Q: The target is a LexA repressor DNA-binding domain-containing protein from the FCB group.

Target sequence (residues named without a prefix): MATTLSEDEKTILRYMIDLEDRGSEWPPARRIVTGTAIGSLRVEALLSTLALRGFVAAHPNLDEDPRYSVTSSGRQTLFKGGS

Starting antibody Fv (heavy H: and light L:, each numbered sequentially): VH: QVQLVQSGAEVKKPGSSVKVSCKASGGFSRLTTIGWVRQAPGQGLEWVGSVVPVFGIPNYARKFQGRVTITADKSSNIAYMELTSLRFEDTAVYYCARQDVTFVKTPGDVQRFIMEVWGQGTTVTVSS VL: QSALTQPPSASGSPGQSVTISCTGTYNDVGGFNSVSWYQQHAGKVPKLMIFEVSNRESGVPDRFSGSKSGNTASLTVSGLQAEDEADYYCSSFDQFDMVYVFGGGTKLTVL

Structure prediction before any mutation:
């Protein structure tokens, strides 16, 4: 029924939501690596699967790395799964 | 620009297996999903499952769980669907379909979960 | 996983409006915006028309529109034309399990 998010996925989503709620620019993966202390390879893989699941959105960046935002369903999955 | 070309028609006996291939003309990205949809004669569309080719992550419709295996070889850009223990009701055209997720979030929260590019279909006939 | 329910047929005369319903549950329609609509002419592969409930795919005329209320999504075809005669399927995407489900399809006849 409800899909279990891994602890790393929750950490990434919470970090990104905190940034958005403070009015910060959407982070690239390297910002998320620094902010969560999750390894860069794992952050890249998790961001890709979170995007394919529709919990984050990947936004092209003109020059370089894509930036990521949390979708409304991504926010919803944290509230639904956590208390 | 991306095309999906599927393997040819198959005639199979009940109880046997079939493996259908789907070759993508462009490579697979980390945001690519290859899905499989079937359509029995005169019937509607039925999703069978999908794979995320770069990561090898499959997802199956509950109806097919245990009978289907969906894989991809990212070096050759080919996805496969294998269906086992075939029954007469498995007679259908099997389509592969491709989704590549890209978004711009402003304003609104639009995320595309669509099967945008479709293969030509592979007819699988199960008869005794 | 749940099925999406569509009427098996719908019809209208040229110039009229027709609405096709797609009813599911909270988990596939009501609580999420992952419903899409596909058009399939006889002998052709399906073509995406509407995604995320109400967004038209590029090149789709604005006489095609989508909406939802509660657990029911709707496709409305206004100003009905002969080429609109086709089968129409709704689908939903389960963002937790990464699975799709299709409705049973609606054969739209233009009288």
């Amino acid at each position: 029924m409800a899909t279990t998010l891994s602890e790393d996925e929750k950490t990434i989503l919470r970090y990104m939501i905190d940034l958005e709620d403070r009015g910060s620019e959407w982070p690239p993966a390297r910002r998320i690596v620094t902010g969560t202390a999750i390894g860069s390879l794992r952050v890249e893989a998790l961001l890709s699967t979170l995007a394919l699941r529709g919990f984050v959105a990947a936004h092209p960046n003109l020059d370089e790395d894509p930036r990521y935002s949390v979708t409304s369903s991504g926010r919803q999955t944290l509230f639904k799964g956590g208390s | 620009q991306v095309q999906l070309v599927q393997s040819g028609a198959e005639v199979k006996k009940p109880g046997s297996s079939v493996k259908v291939s789907c070759k993508a003309s462009g490579g697979f990205s980390r945001l690519t999903t290859i899905g499989w949809v079937r359509q029995a004669p005169g019937q509607g569309l039925e999703w069978v499952g999908s794979v995320v080719p770069v990561f090898g992550i499959p997802n199956y419709a509950r109806k097919f769980q245990g009978r289907v295996t969906i894989t991809a070889d990212k070096s050759s850009n080919i996805a496969y669907m294998e269906l086992t223990s075939l029954r007469f009701e498995d007679t259908a055209v099997y389509y592969c379909a491709r989704q590549d997720v890209t978004f711009v979030k402003t304003p609104g929260d639009v995320q595309r979960f669509i099967m945008e590019v479709w293969g030509q279909g592979t007819t699988v006939t199960v008869s005794s | 996983q749940s099925a999406l329910t569509q009427p098996p047929s719908a019809s209208g005369s040229p110039g009229q409006s027709v609405t096709i319903s797609c009813t599911g549950t909270y988990n596939d329609v009501g609580g999420f915006n992952s419903v899409s609509w596909y058009q399939q002419h006889a002998g052709k592969v399906p073509k995406l028309m509407i995604f995320e409930v109400s967004n038209r795919e590029s090149g789709v005329p604005d006489r095609f529109s989508g909406s939802k209320s509660g657990n029911t999504a709707s496709l409305t075809v206004s100003g009905l034309q002969a080429e609109d005669e086709a089968d129409y399927y709704c689908s939903s995407f389960d963002q937790f399990d990464m699975v799709y489900v299709f409705g049973g399809g609606t054969k739209l006849t233009v009288l």

A: Every structure and binding outcome here is computed rather than measured.

Q: Can the H:T32N design out-bind the starting antibody?

A: No, it is predicted to fall short. H:T32, in CDR-H1, only grazes L52, and with asparagine the complex has no reliable pose. So faint a contact hardly explains the loss, though the branched threonine may help shape the loop.

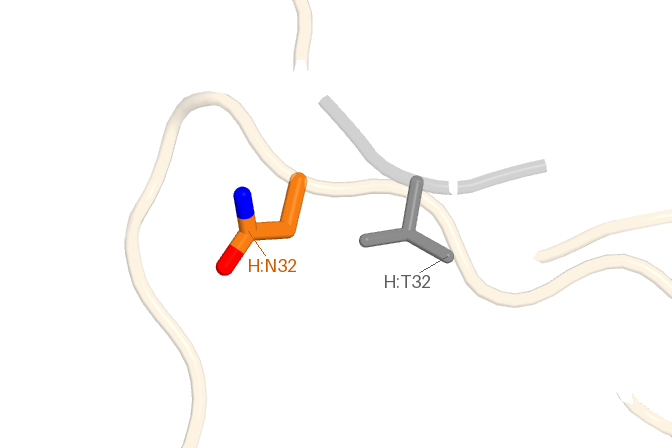
H:T32N, with no target residue near enough to draw; close-ups show the old side chain in gray, the new in orange and target residues in blue. These views use one predicted model apiece and draw its polar contacts as dashes; the text follows the consensus of the predictions, so the two can differ.

Q: Gain, loss or no change from H:R30L?

A: A predicted loss. H:R30, also in CDR-H1, lightly touches E44, S48 and L52, whereas the leucine design cannot be placed with confidence. A positive charge probably suits the neighbourhood of acidic E44 better than a hydrocarbon does.

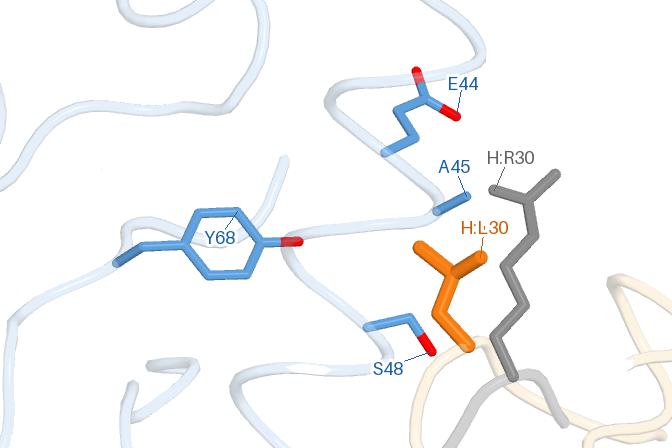
H:R30L with target residues E44, A45, S48 and Y68.

Q: Should I worry about combining H:T102S, L:F32M and L:Q95K?

A: Yes, binding is predicted to worsen greatly. H:T102 brushes A58 and L:F32 packs against S73. L:Q95, in CDR-L3, hydrogen-bonds to S73 and the backbone of R53 and G54, while resting against R53 and F55. No dependable pose survives the changes. Lysine cannot accept hydrogen bonds as glutamine does and brings positive charge near R53, making it a suspect, but its effect is not isolated.

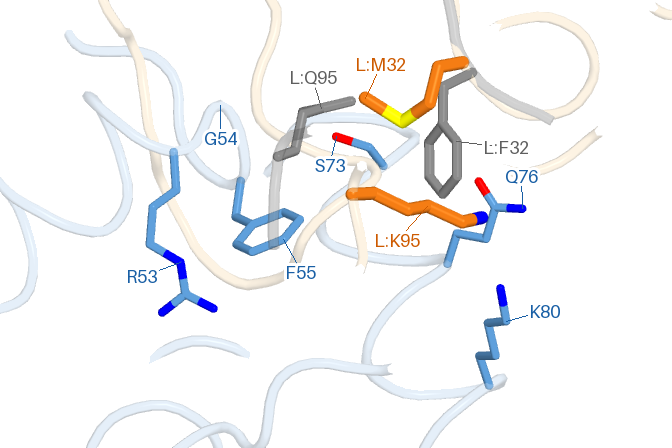
L:Q95K and L:F32M laid onto the earlier pose, with R53, G54, F55, S73, Q76 and K80.

Q: How would you characterise the impact of L:F93W on the bound state?

A: The modelled bound state is destabilised. L:F93, in CDR-L3, lies against R53, and the tryptophan design has no convincing placement. Either ring can pair with arginine, so the extra bulk may be the problem.

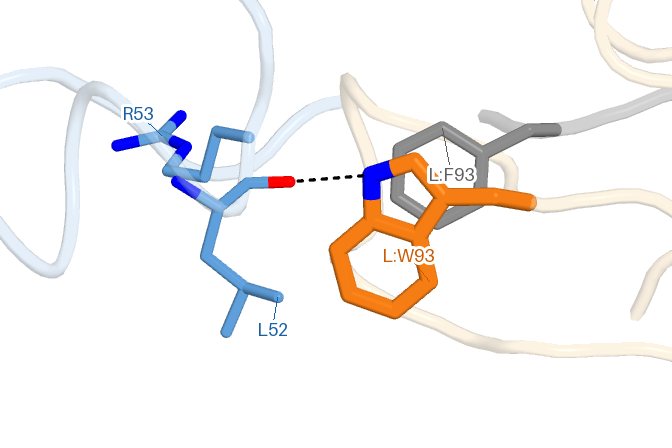
L:F93W with L52 and R53.

Q: Does L:Y26L disrupt association with the target?

A: No, predicted association is essentially unaffected. Neither tyrosine nor leucine at this CDR-L1 position holds a steady target contact, so the ring appears dispensable here. The starting antibody remains the incumbent.

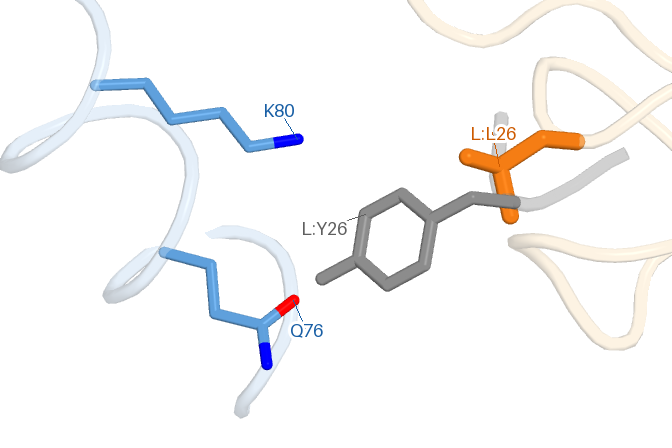
L:Y26L with Q76 and K80.

Q: Is the combination of H:T33R, H:V104N and L:F96Y favourable or unfavourable?

A: Unfavourable, by prediction. H:T33 skims L52, H:V104 skims H59 and P60, and L:F96 packs against F55 and T77. With the changes, the pose becomes uncertain. Each makes its site more polar, which may suit hydrophobic contacts poorly, but none can be singled out.

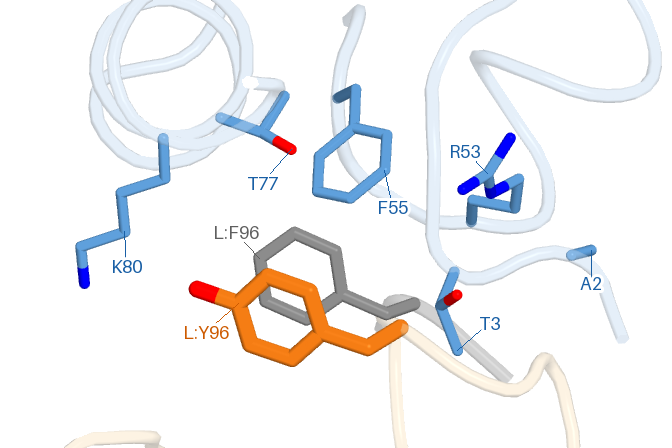
L:F96Y with A2, T3, R53, F55, T77 and K80.

Q: Can the L:V99T design out-bind the incumbent?

A: Yes, it is predicted to, and it becomes the incumbent. This CDR-L3 residue makes no lasting target contact before or after, so contacts do not explain the gain. Threonine keeps valine's shape while adding a hydroxyl, which might help settle the loop.

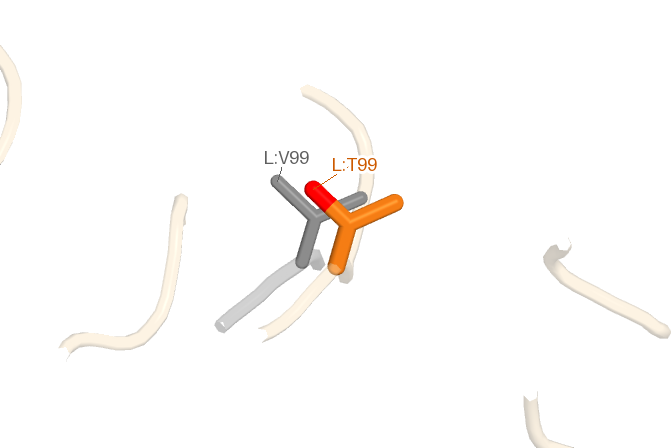
L:V99T, with no target residue in drawing range.

Q: Gain, loss or no change from H:T106V?

A: No appreciable change is predicted. Neither side chain at this CDR-H3 position engages the target steadily, and the hydroxyl seems to matter little. The incumbent keeps threonine.

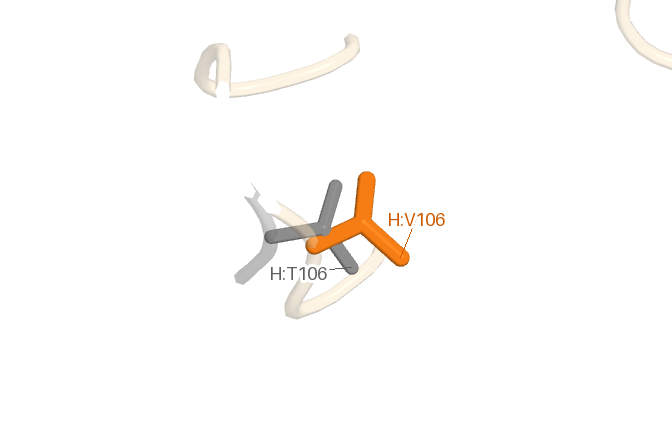
H:T106V, with no target residue close enough to show.

Q: Should I worry that H:V110F might wreck binding?

A: No, it seems to leave predicted binding alone. In this pose neither valine nor phenylalanine at this CDR-H3 position has a consistent target partner, so the added hydrophobic surface apparently goes unused. The change is not adopted.

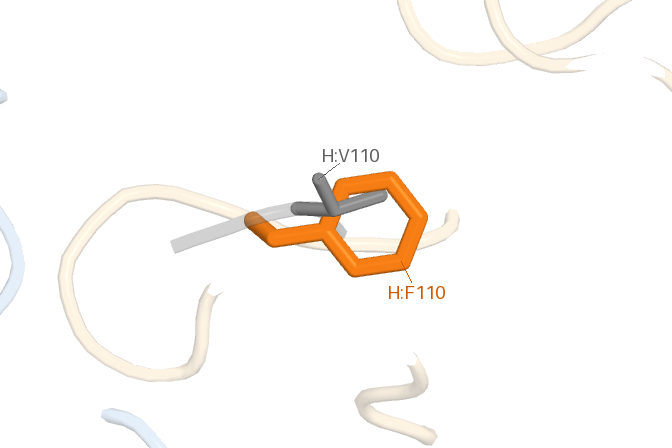
H:V110F, with no target residue near enough to draw.

Q: What do H:D109I, L:Y26L and L:Q95R together do to the bound state?

A: They are predicted to destabilise it severely. In the incumbent, H:D109 has no steady contact, L:Y26 now hydrogen-bonds to Q76, and L:Q95 bonds to R53, G54 and S73. The new design has no trustworthy pose. L:Y26L was neutral on the starting antibody, and another positive residue at L:95 again accompanies a large loss. That points toward the arginine, without clearing the other changes.

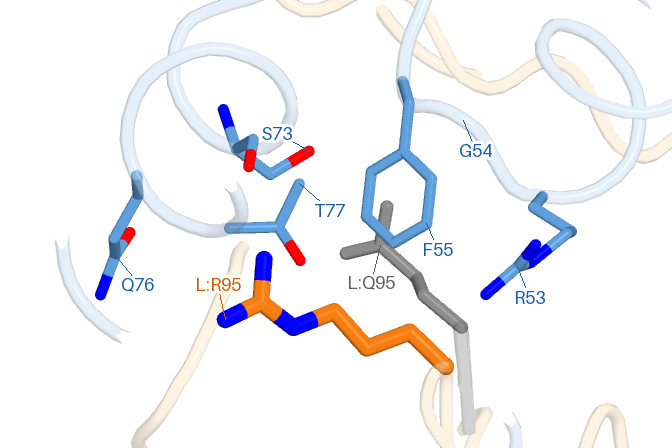
L:Q95R laid onto the earlier pose, with R53, G54, F55, S73, Q76 and T77.

Q: Does H:F55L disrupt association?

A: No, the computed association is about the same. H:F55, in CDR-H2, packs against A45 and S48 on a target helix, while leucine only brushes S48, T49 and L52. The looser fit seems tolerable in this pose, but phenylalanine stays.

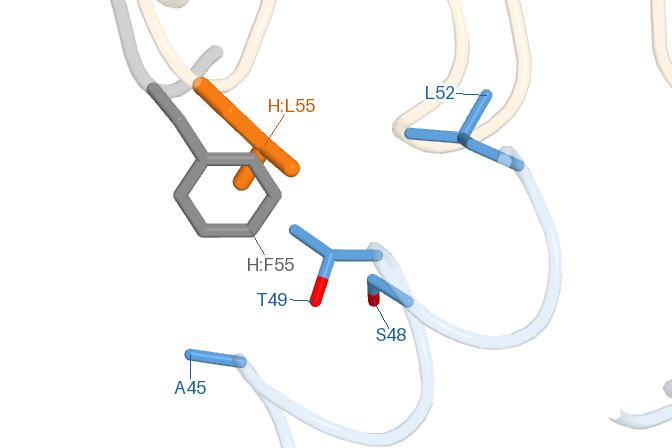
H:F55L with A45, S48, T49 and L52.

Q: State whether L:E57P is favourable or unfavourable for binding.

A: Strongly favourable in the prediction, making this the incumbent. Neither residue at this CDR-L2 position holds a target contact, yet the pose shifts. H:F55 now packs against E44, H:V110 meets H59, and H:R112 hydrogen-bonds to the L52 backbone. Meanwhile H:F113 and L:Q95 lose their contacts with G54. Proline removes a charge and restricts the backbone, so it may act indirectly, though the contacts do not show how.

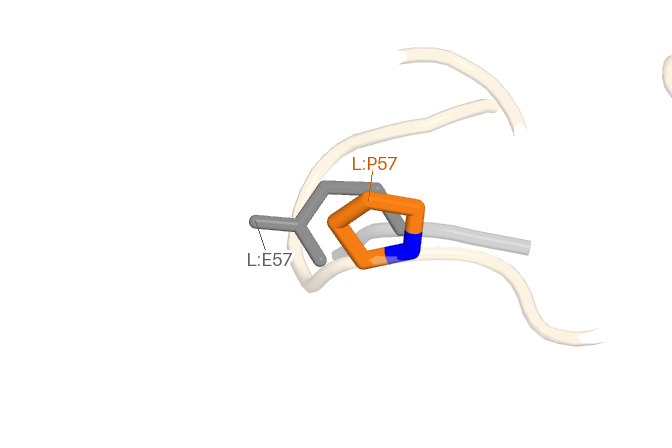
L:E57P with the old binder laid onto the new pose and no target residue in drawing range.

Q: Can a design with H:V110F, H:M115K and L:G30E out-bind the incumbent?

A: Yes, by prediction it can, and all three are carried forward. H:V110 packed only against H59, whereas phenylalanine spans W26, A57 and H59. The shifted pose plausibly gives the ring a surface it lacked earlier. In CDR-L1, L:G30 had no steady contact, but glutamate forms a salt bridge with K80. Position H:115 stays out of contact.

Elsewhere, H:F103 gains packing on V56, H:R30 a backbone hydrogen bond to S48, and H:D109 a bond to the S72 backbone. H:L31 leaves S48, and L:F96 loses a backbone bond to R53. The credit cannot be divided among the changes.

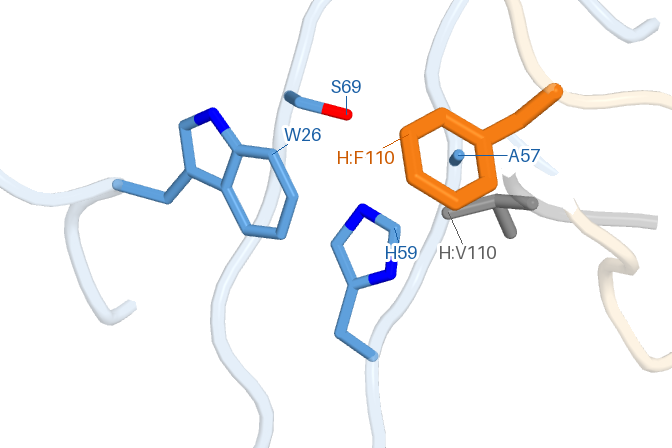
H:V110F with W26, A57, H59 and S69.

Q: Gain, loss or no change from H:L31I, H:T33S and L:M98L?

A: A large predicted loss. H:L31 packs against L52, but isoleucine merely grazes it and its neighbours. H:33 barely reaches L52 either way. L:M98 contacts T49, L52 and R53, while leucine keeps only T49 and R53. H:V101 also comes off L52, H:R112 leaves G54 and the K80 salt bridge goes, although L:Q95 gains packing on R53. The shared theme suggests that enclosing L52 takes precisely shaped side chains, whichever change is most responsible.

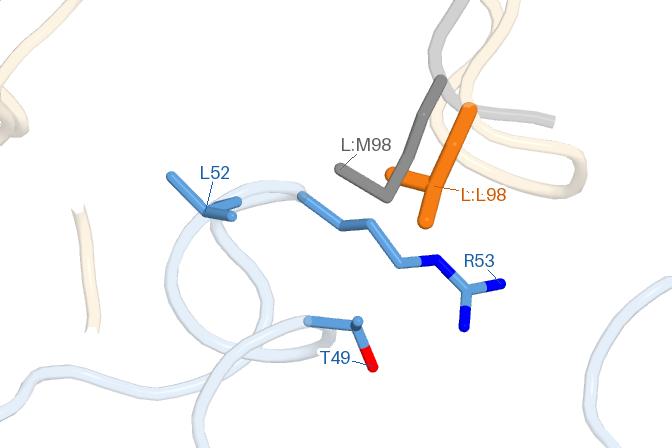
L:M98L with T49, L52 and R53.

Q: Is H:G108Q a cause for worry?

A: Yes, binding is expected to worsen. Glycine and glutamine alike barely reach S72, but other contacts disappear: H:F103 with V56, H:R112 with G54, and the H:R30 backbone bond to S48. Glycine may allow a CDR-H3 bend that glutamine adopts less easily.

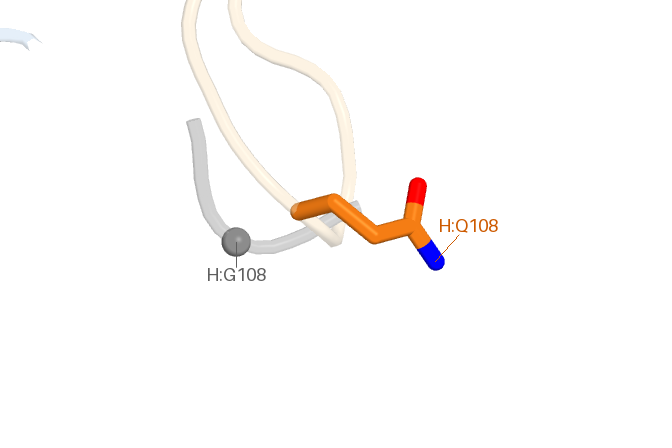
H:G108Q, with no target residue close enough to show.

Q: How do H:F110V, L:E30D and L:Q95L together affect the bound state?

A: It is predicted to be destabilised. Valine at H:110 keeps A57 and H59 but loses W26. Aspartate at L:30 loses the K80 salt bridge, presumably through shorter reach. Leucine at L:95 packs against R53 and F55 and keeps its main-chain bond to R53, but lacks glutamine's side-chain bonds to S73 and the R53 backbone. H:K105 picks up W26, while H:D109, H:R112 and L:F96 lose packing on S72, G54 and F55, respectively. Any of the changes could contribute.

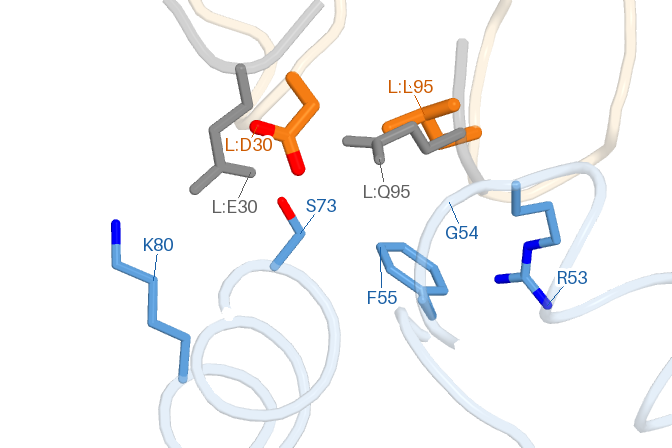
L:Q95L and L:E30D with R53, G54, F55, S73 and K80.

Q: Does H:F55L disrupt association in the present incumbent?

A: Yes, predicted association weakens. Phenylalanine now covers E44, A45 and S48, while leucine keeps only A45. The H:R30 backbone bond to S48 and the L:M98 contact with T49 also vanish. The same change was neutral before the pose shifted, so the ring seems to matter more in the present arrangement.

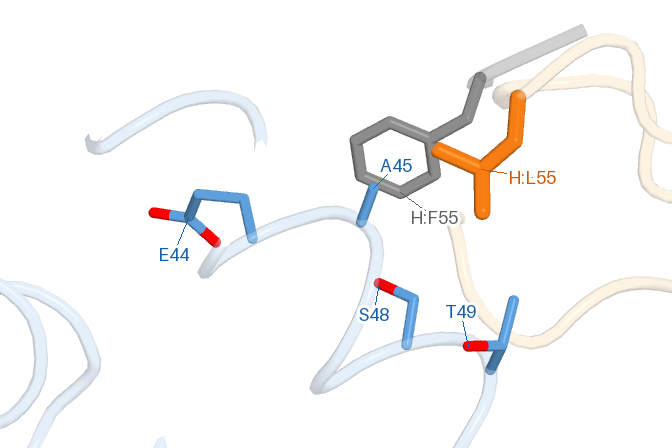
H:F55L with E44, A45, S48 and T49.

Q: Which design comes out best overall?

A: The one carrying L:V99T, L:E57P, H:V110F, H:M115K and L:G30E. It is predicted to bind far better than the starting antibody, with a confidently modelled interface.

Its sequences are: VH: QVQLVQSGAEVKKPGSSVKVSCKASGGFSRLTTIGWVRQAPGQGLEWVGSVVPVFGIPNYARKFQGRVTITADKSSNIAYMELTSLRFEDTAVYYCARQDVTFVKTPGDFQRFIKEVWGQGTTVTVSS VL: QSALTQPPSASGSPGQSVTISCTGTYNDVEGFNSVSWYQQHAGKVPKLMIFEVSNRPSGVPDRFSGSKSGNTASLTVSGLQAEDEADYYCSSFDQFDMTYVFGGGTKLTVL

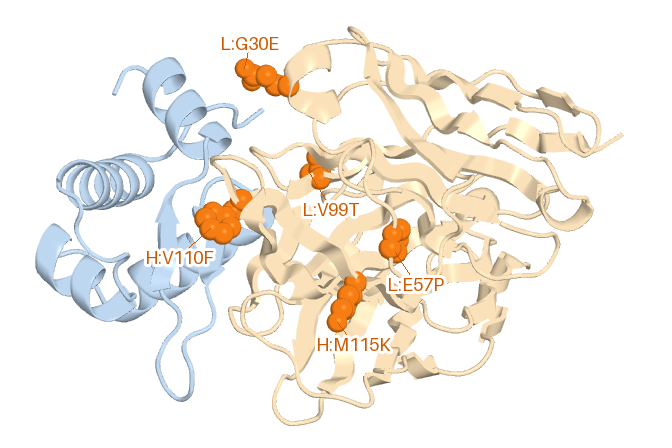
The final complex, with the target pale blue, the binder pale orange and side chains that differ from the start as orange spheres.

Q: What does this target want from a binder?

A: The predictions favor a close hydrophobic fit around L52, supplied by H:L31, H:V52, H:V101 and L:M98, with H:R112 bonding to its backbone. They favor phenylalanines on the surrounding surfaces: H:F55 on E44, A45 and S48, H:F103 on A51 and the V56 to A58 strand, H:F110 on W26, A57 and H59, L:F93 on R53, and L:F96 on T3, F55 and T77.

The favored polar partners are a neutral amide at L:95 for S73 and the R53 backbone, H:D109 for S72, and long, complementary charges, with H:R30 facing E44 and L:E30 facing K80. Threonine at H:32 and L:99, glycine at H:108 and proline at L:57 are also preferred, probably for indirect reasons.

The predictions argue against tryptophan at L:93, leucine at H:30 and, in the final pose, leucine at H:55. Less certainly, since these changes came in groups, they discourage positive charge or leucine at L:95, a shorter acid at L:30, and reshaping the side chains around L52.